Engineer: The site on this SiaC family regulatory phosphoprotein domain-containing protein from Ekhidna mixes nonpolar side chains with exposed backbone and positive charges. How can an antibody Fv cover the nonpolar surface while satisfying the polar groups?

The target is: MSENEDVIPSVRFNPSTGLLKIEGRSAMRDVQDFYLPIIEQVKNTTVPTFIVEIKLEHFDTGTMKCLFLLMKELKEKQAMGAMIMVRWFSEAGDEDHRELGEDLESRSDLKFNYVSK

The starting heavy and light chains are: VH: QVQLQQSGPELVRPGASVKMSCKASGYALTMPWTHWVKQRPGQALEWIGMINTKTGKVTLNQKFRGKATLNVDKSSNTAYMQLSSLTSEDSAVYYCARLSSNKAYWGQGTTLTVSS VL: DIQMTQSPASLSASVGETVTITCRASENIYEILTWYQQKQGKSPQLLVYNAKFLAEGVPSRFSGSGSGTQFSLKINSLQPEDFGGYFCQHLDNLSLTFGGGTKLEVK

Analyst: All the structures and binding changes here are computed predictions, unconfirmed by measurement. Numbering runs sequentially along each chain.

Engineer: Take light F to R at position 53. The phenylalanine rests against target K111.

Analyst: That is predicted to impair binding greatly. Arginine keeps that contact and hydrogen-bonds to the target's F112 backbone, but heavy S101 and light N50 lose their hydrogen bonds. A positive charge beside lysine may unsettle the interface.

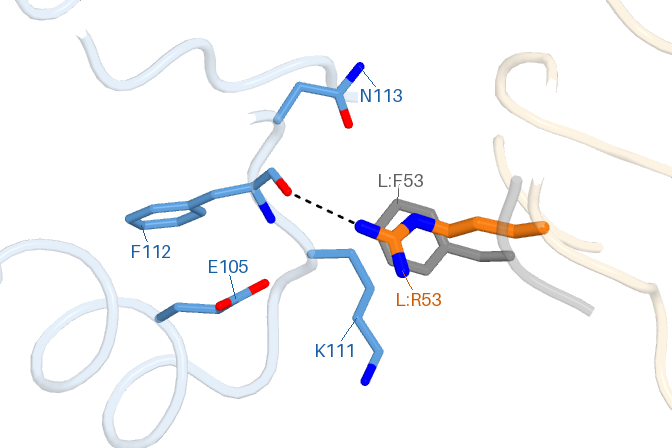
Light F to R at position 53 near target K111 and F112, with the old side chain gray, the new one orange and target residues blue. The close-ups each come from a single predicted structure, whose polar contacts are dashed; a bond that most other predictions lack is treated as absent in the text.

Engineer: What about heavy M to T at position 31, where methionine lies against target G81?

Analyst: The mutation is predicted to impair binding. Threonine still meets G81, while light E31 loses its hydrogen bond to target N113. The short, branched side chain probably covers this surface less well.

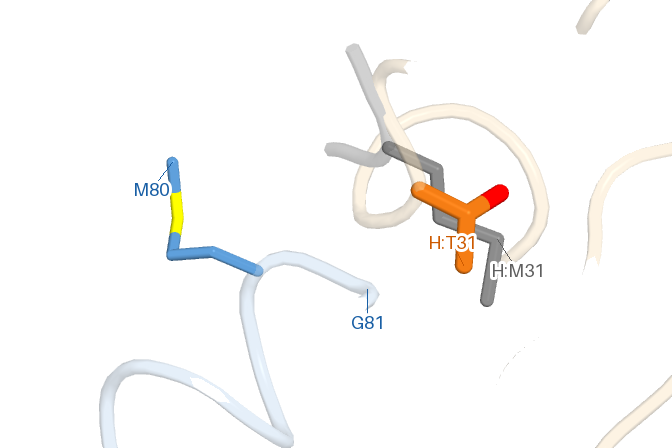
Heavy M to T at position 31, beside target M80 and G81.

Engineer: One candidate pairs heavy V to A at position 58 with light E to Q at position 31. The valine has no steady target contact. The glutamate touches target M85, hydrogen-bonds to N113 and forms a salt bridge with R87.

Analyst: Together they are predicted to impair binding. Alanine makes no steady contact either. Glutamine still touches M85 and N113, but loses the N113 hydrogen bond and offers R87 only a neutral one. The missing charge is a plausible cause, though neither mutation is isolated.

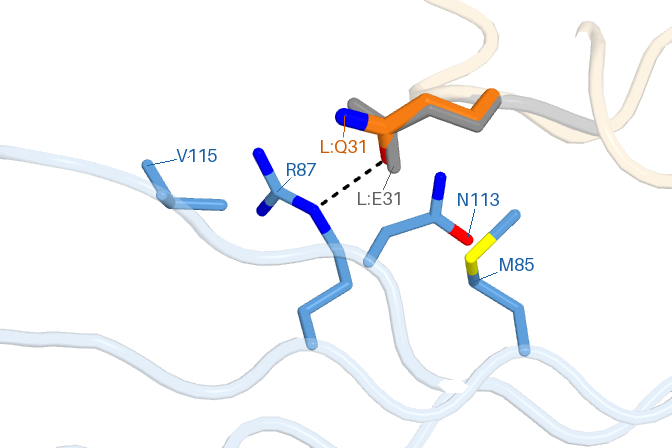
Light E to Q at position 31, with target M85, R87 and N113.

Engineer: And heavy T to M at position 30? The threonine hydrogen-bonds to the backbone of target A79.

Analyst: Predicted binding stays about the same. Methionine gives up that bond and lies against target M80, perhaps an even trade. The parent sequence is kept.

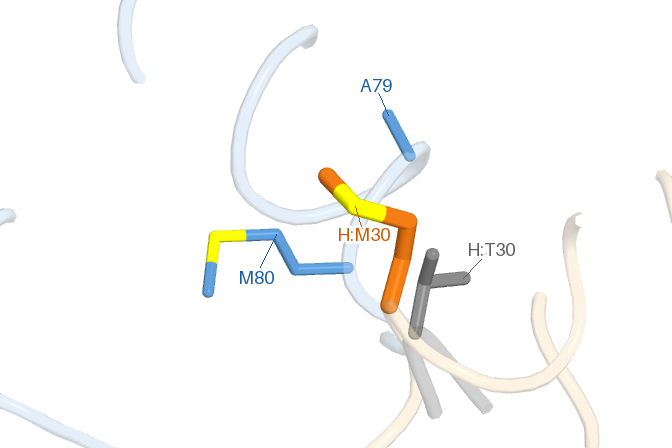
Heavy T to M at position 30, near target A79 and M80.

Engineer: Consider light N to Y at position 50. The asparagine hydrogen-bonds to the target's I84 backbone and touches M85.

Analyst: Tyrosine is predicted to impair binding severely. It keeps both interactions and adds packing on I84, while heavy S101 exchanges its backbone pairing with target A82 for other hydrogen bonds to the A82 and I84 backbone. The ring may shift the neighboring loop, but these contacts hardly explain so large a loss.

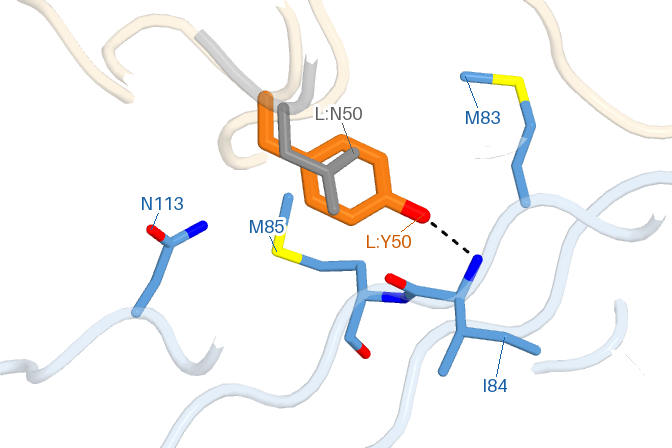
Light N to Y at position 50, alongside target I84, M85 and N113.

Engineer: How about heavy S to Q at position 101? The serine hydrogen-bonds to target Q78, pairs backbone to backbone with A82 and touches M83.

Analyst: This candidate is predicted to impair binding sharply. Glutamine retains Q78 and M83 and reaches I84, including its backbone, but the A82 pairing disappears. A small residue may be what lets the backbones approach.

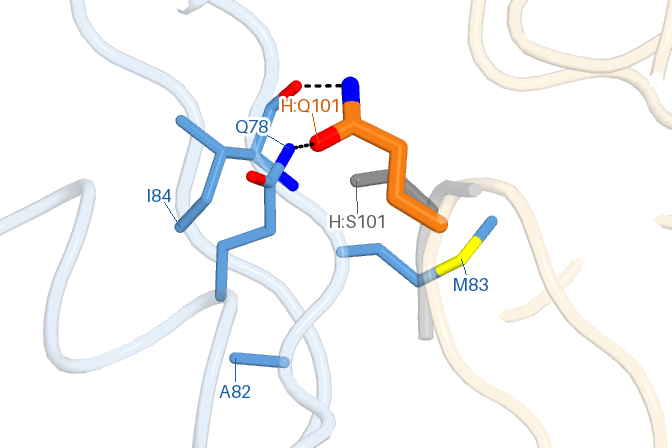
Heavy S to Q at position 101, among target Q78, A82, M83 and I84.

Engineer: Suppose we combine heavy T to I at position 30 with light D to E at position 92. The threonine has its bond to target A79, and the aspartate only grazes target P48 and T49.

Analyst: The pair is predicted to impair binding heavily. Isoleucine just brushes A79 and M80, glutamate brushes T49, and light N93 gains contact with target T17. Methionine loses the A79 bond without predicted harm, so that loss alone seems insufficient. Branching or the longer glutamate could matter, but the cause is unclear.

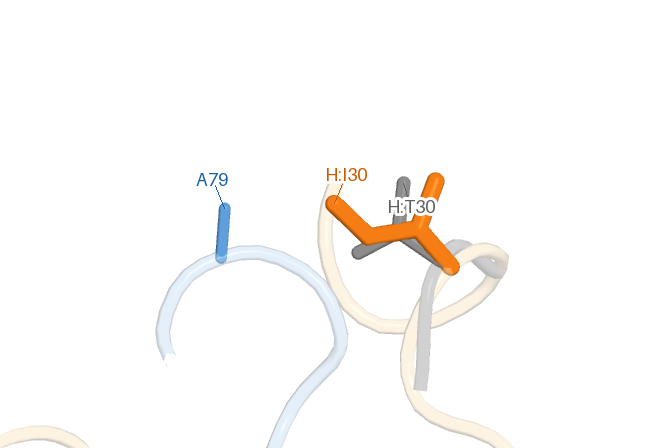
Heavy T to I at position 30, next to target A79.

Engineer: What of heavy S to K at position 101, replacing the serine that meets target Q78, A82 and M83?

Analyst: Lysine is predicted to impair binding greatly. No reliable bound arrangement emerges, so its contacts are uncertain. As with glutamine, a long side chain may not fit.

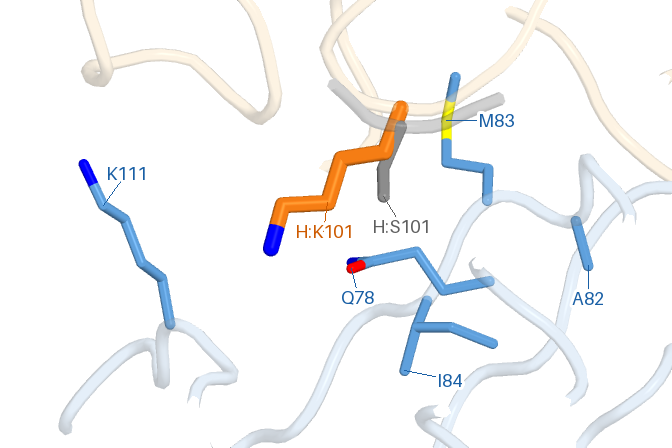
Heavy S to K at position 101, with target Q78, A82, M83 and K111.

Engineer: Take light L to Q at position 91. The leucine sits against target P48 and M83, and its backbone hydrogen-bonds to T49.

Analyst: This is predicted to improve binding, and it becomes the parent sequence. Glutamine keeps the M83 contact and hydrogen-bonds to T49 and the P48 backbone, while light N93 adds a bond to T49. An amide seems to satisfy polar groups that leucine's side chain can only cover.

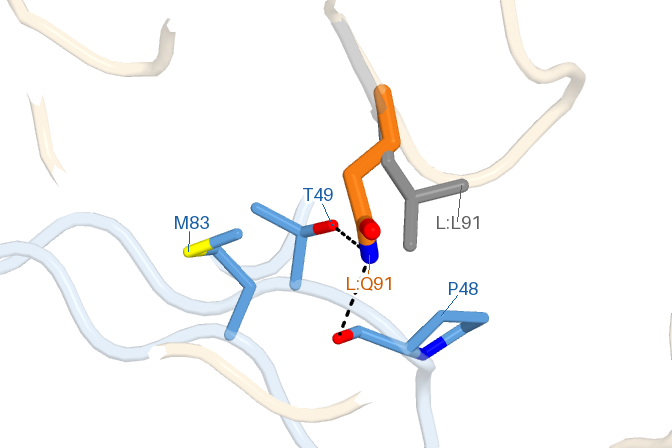
Light L to Q at position 91, near target P48, T49 and M83.

Engineer: Another candidate has two light mutations, F to Q at position 53 and D to N at position 92. The ring contacts target K111, and the aspartate skims P48 and T49.

Analyst: The combination is predicted to impair binding. Glutamine keeps K111 and hydrogen-bonds to target N113 and the F112 backbone, while asparagine scarcely reaches T49. As with arginine, new hydrogen bonds may not replace aromatic packing, although position 92 could share the blame.

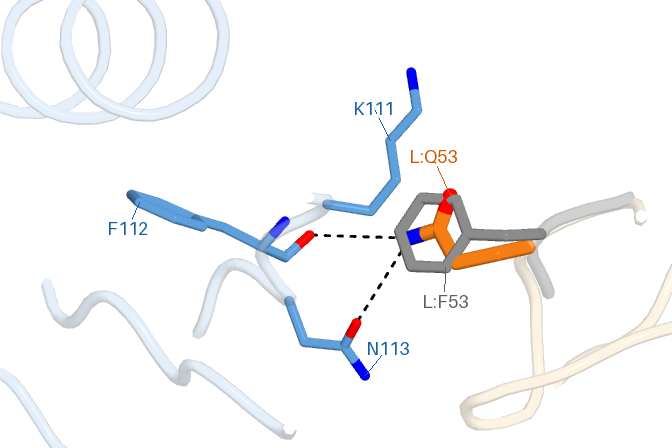
Light F to Q at position 53, beside target K111, F112 and N113.

Engineer: What about light Y to V at position 30 with light L to M at position 96? The tyrosine lies on target I51 and R87, and the leucine has no lasting target contact.

Analyst: These are predicted to improve binding, and both enter the parent sequence. Valine touches only R87, methionine makes no steady contact, and light I32 loses contact with target M85. The contacts don't explain the gain, and neither mutation can be credited alone.

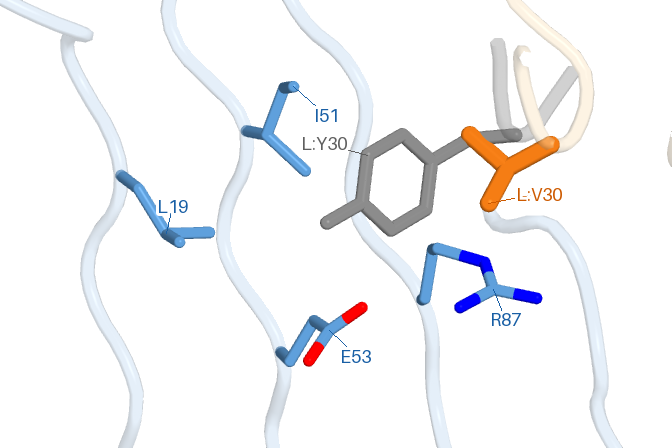
Light Y to V at position 30, near target I51 and R87.

Engineer: And heavy K to R at position 54, where lysine grazes target M80?

Analyst: Little change in binding is predicted, so lysine stays. Arginine also just skims M80, suggesting that these similar residues are interchangeable at this margin.

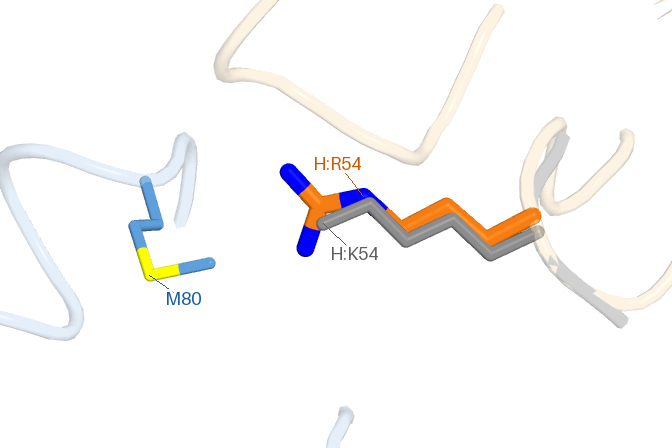
Heavy K to R at position 54, with target M80.

Engineer: Consider heavy M to W at position 31, replacing the methionine against target G81.

Analyst: Tryptophan is predicted to improve binding and joins the parent sequence. It spreads across target T46, V47, F50, K77, M80, G81 and A82, hydrogen-bonding to the V47 backbone. The backbones of heavy T30 and W31 bond to that of M80, and heavy L29 settles against M80 and G81, though heavy Y27 loses its bond to target A79. The broad ring probably fills space that methionine and threonine leave open.

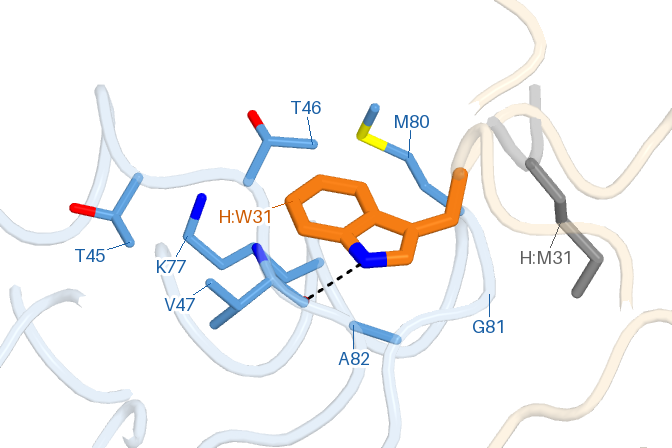
Heavy M to W at position 31, among target T46, V47, K77, M80 and G81.

Engineer: How about light N to R at position 93? The asparagine hydrogen-bonds to the backbone of target S16, T17 and T49, and to T49's side chain. It also lies against V47 and P48.

Analyst: The mutation is predicted to impair binding drastically. The complex cannot be placed with confidence, so arginine's contacts are unknown. Its length and charge probably disrupt a network suited to a compact amide.

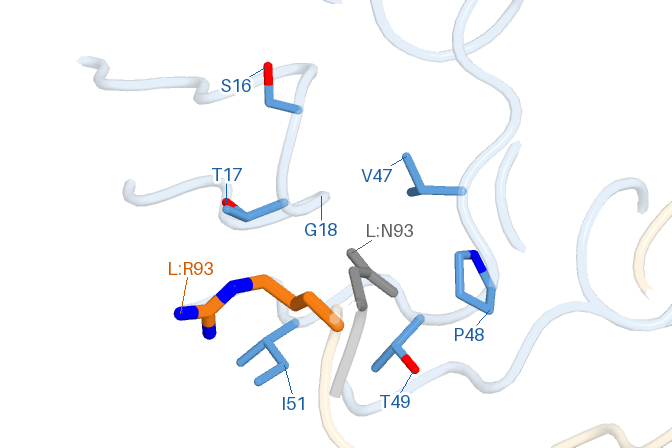
Light N to R at position 93, with target S16, T17, P48 and T49.

Engineer: Take heavy W to I at position 31 with light F to D at position 53. The tryptophan spans the patch around target V47 and M80, and the phenylalanine now touches target K111, F112 and N113.

Analyst: Together they are predicted to impair binding greatly. Aspartate forms a salt bridge with K111, and heavy W33 gains packing on target T46. But isoleucine makes no steady contact, and heavy L29 and T30 lose their hold on M80. Removing either ring could be responsible.

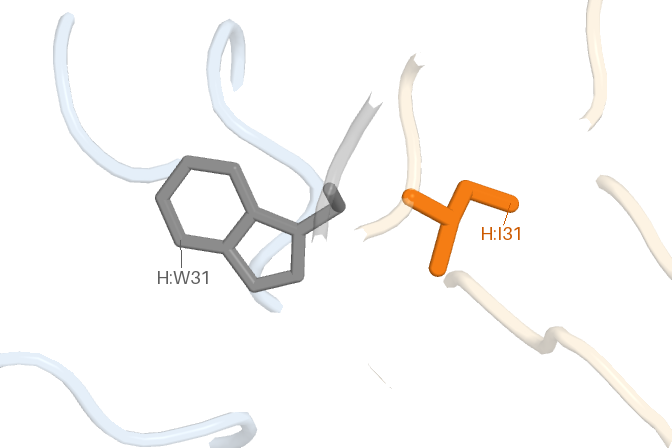
Heavy W to I at position 31, with the old binder laid onto the new pose and no target residues drawn.

Engineer: Which design comes out best overall?

Analyst: The one with heavy M to W at position 31, and light Y to V at position 30, L to Q at position 91 and L to M at position 96. It is predicted to improve binding greatly over the start, with a confidently modelled interface.

Its sequence is: VH: QVQLQQSGPELVRPGASVKMSCKASGYALTWPWTHWVKQRPGQALEWIGMINTKTGKVTLNQKFRGKATLNVDKSSNTAYMQLSSLTSEDSAVYYCARLSSNKAYWGQGTTLTVSS VL: DIQMTQSPASLSASVGETVTITCRASENIVEILTWYQQKQGKSPQLLVYNAKFLAEGVPSRFSGSGSGTQFSLKINSLQPEDFGGYFCQHQDNLSMTFGGGTKLEVK

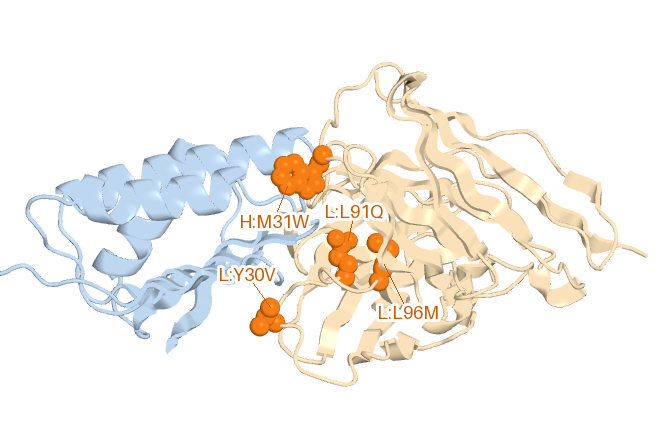
The whole final complex, with the target pale blue, the binder pale orange and side chains that differ from the start as orange spheres.

Engineer: So what does this target want from a binder?

Analyst: The predictions favor a broad aromatic at heavy 31, between target V47 and M80, and a small serine at heavy 101, pairing with the target's A82 backbone. On the light chain, they favor glutamine at 91 and asparagine at 93 around target T49, asparagine at 50 against the I84 backbone, and phenylalanine at 53 on K111. With less certainty, they favor glutamate at light 31 facing target R87, and light V30 and M96 as a pair.

They argue against shrinking heavy 31, lengthening heavy 101, placing bulky residues at light 50 or 93, and trading the light 53 ring for a polar side chain. Extra hydrogen bonds appear to help only when the surrounding packing and backbone pairing survive.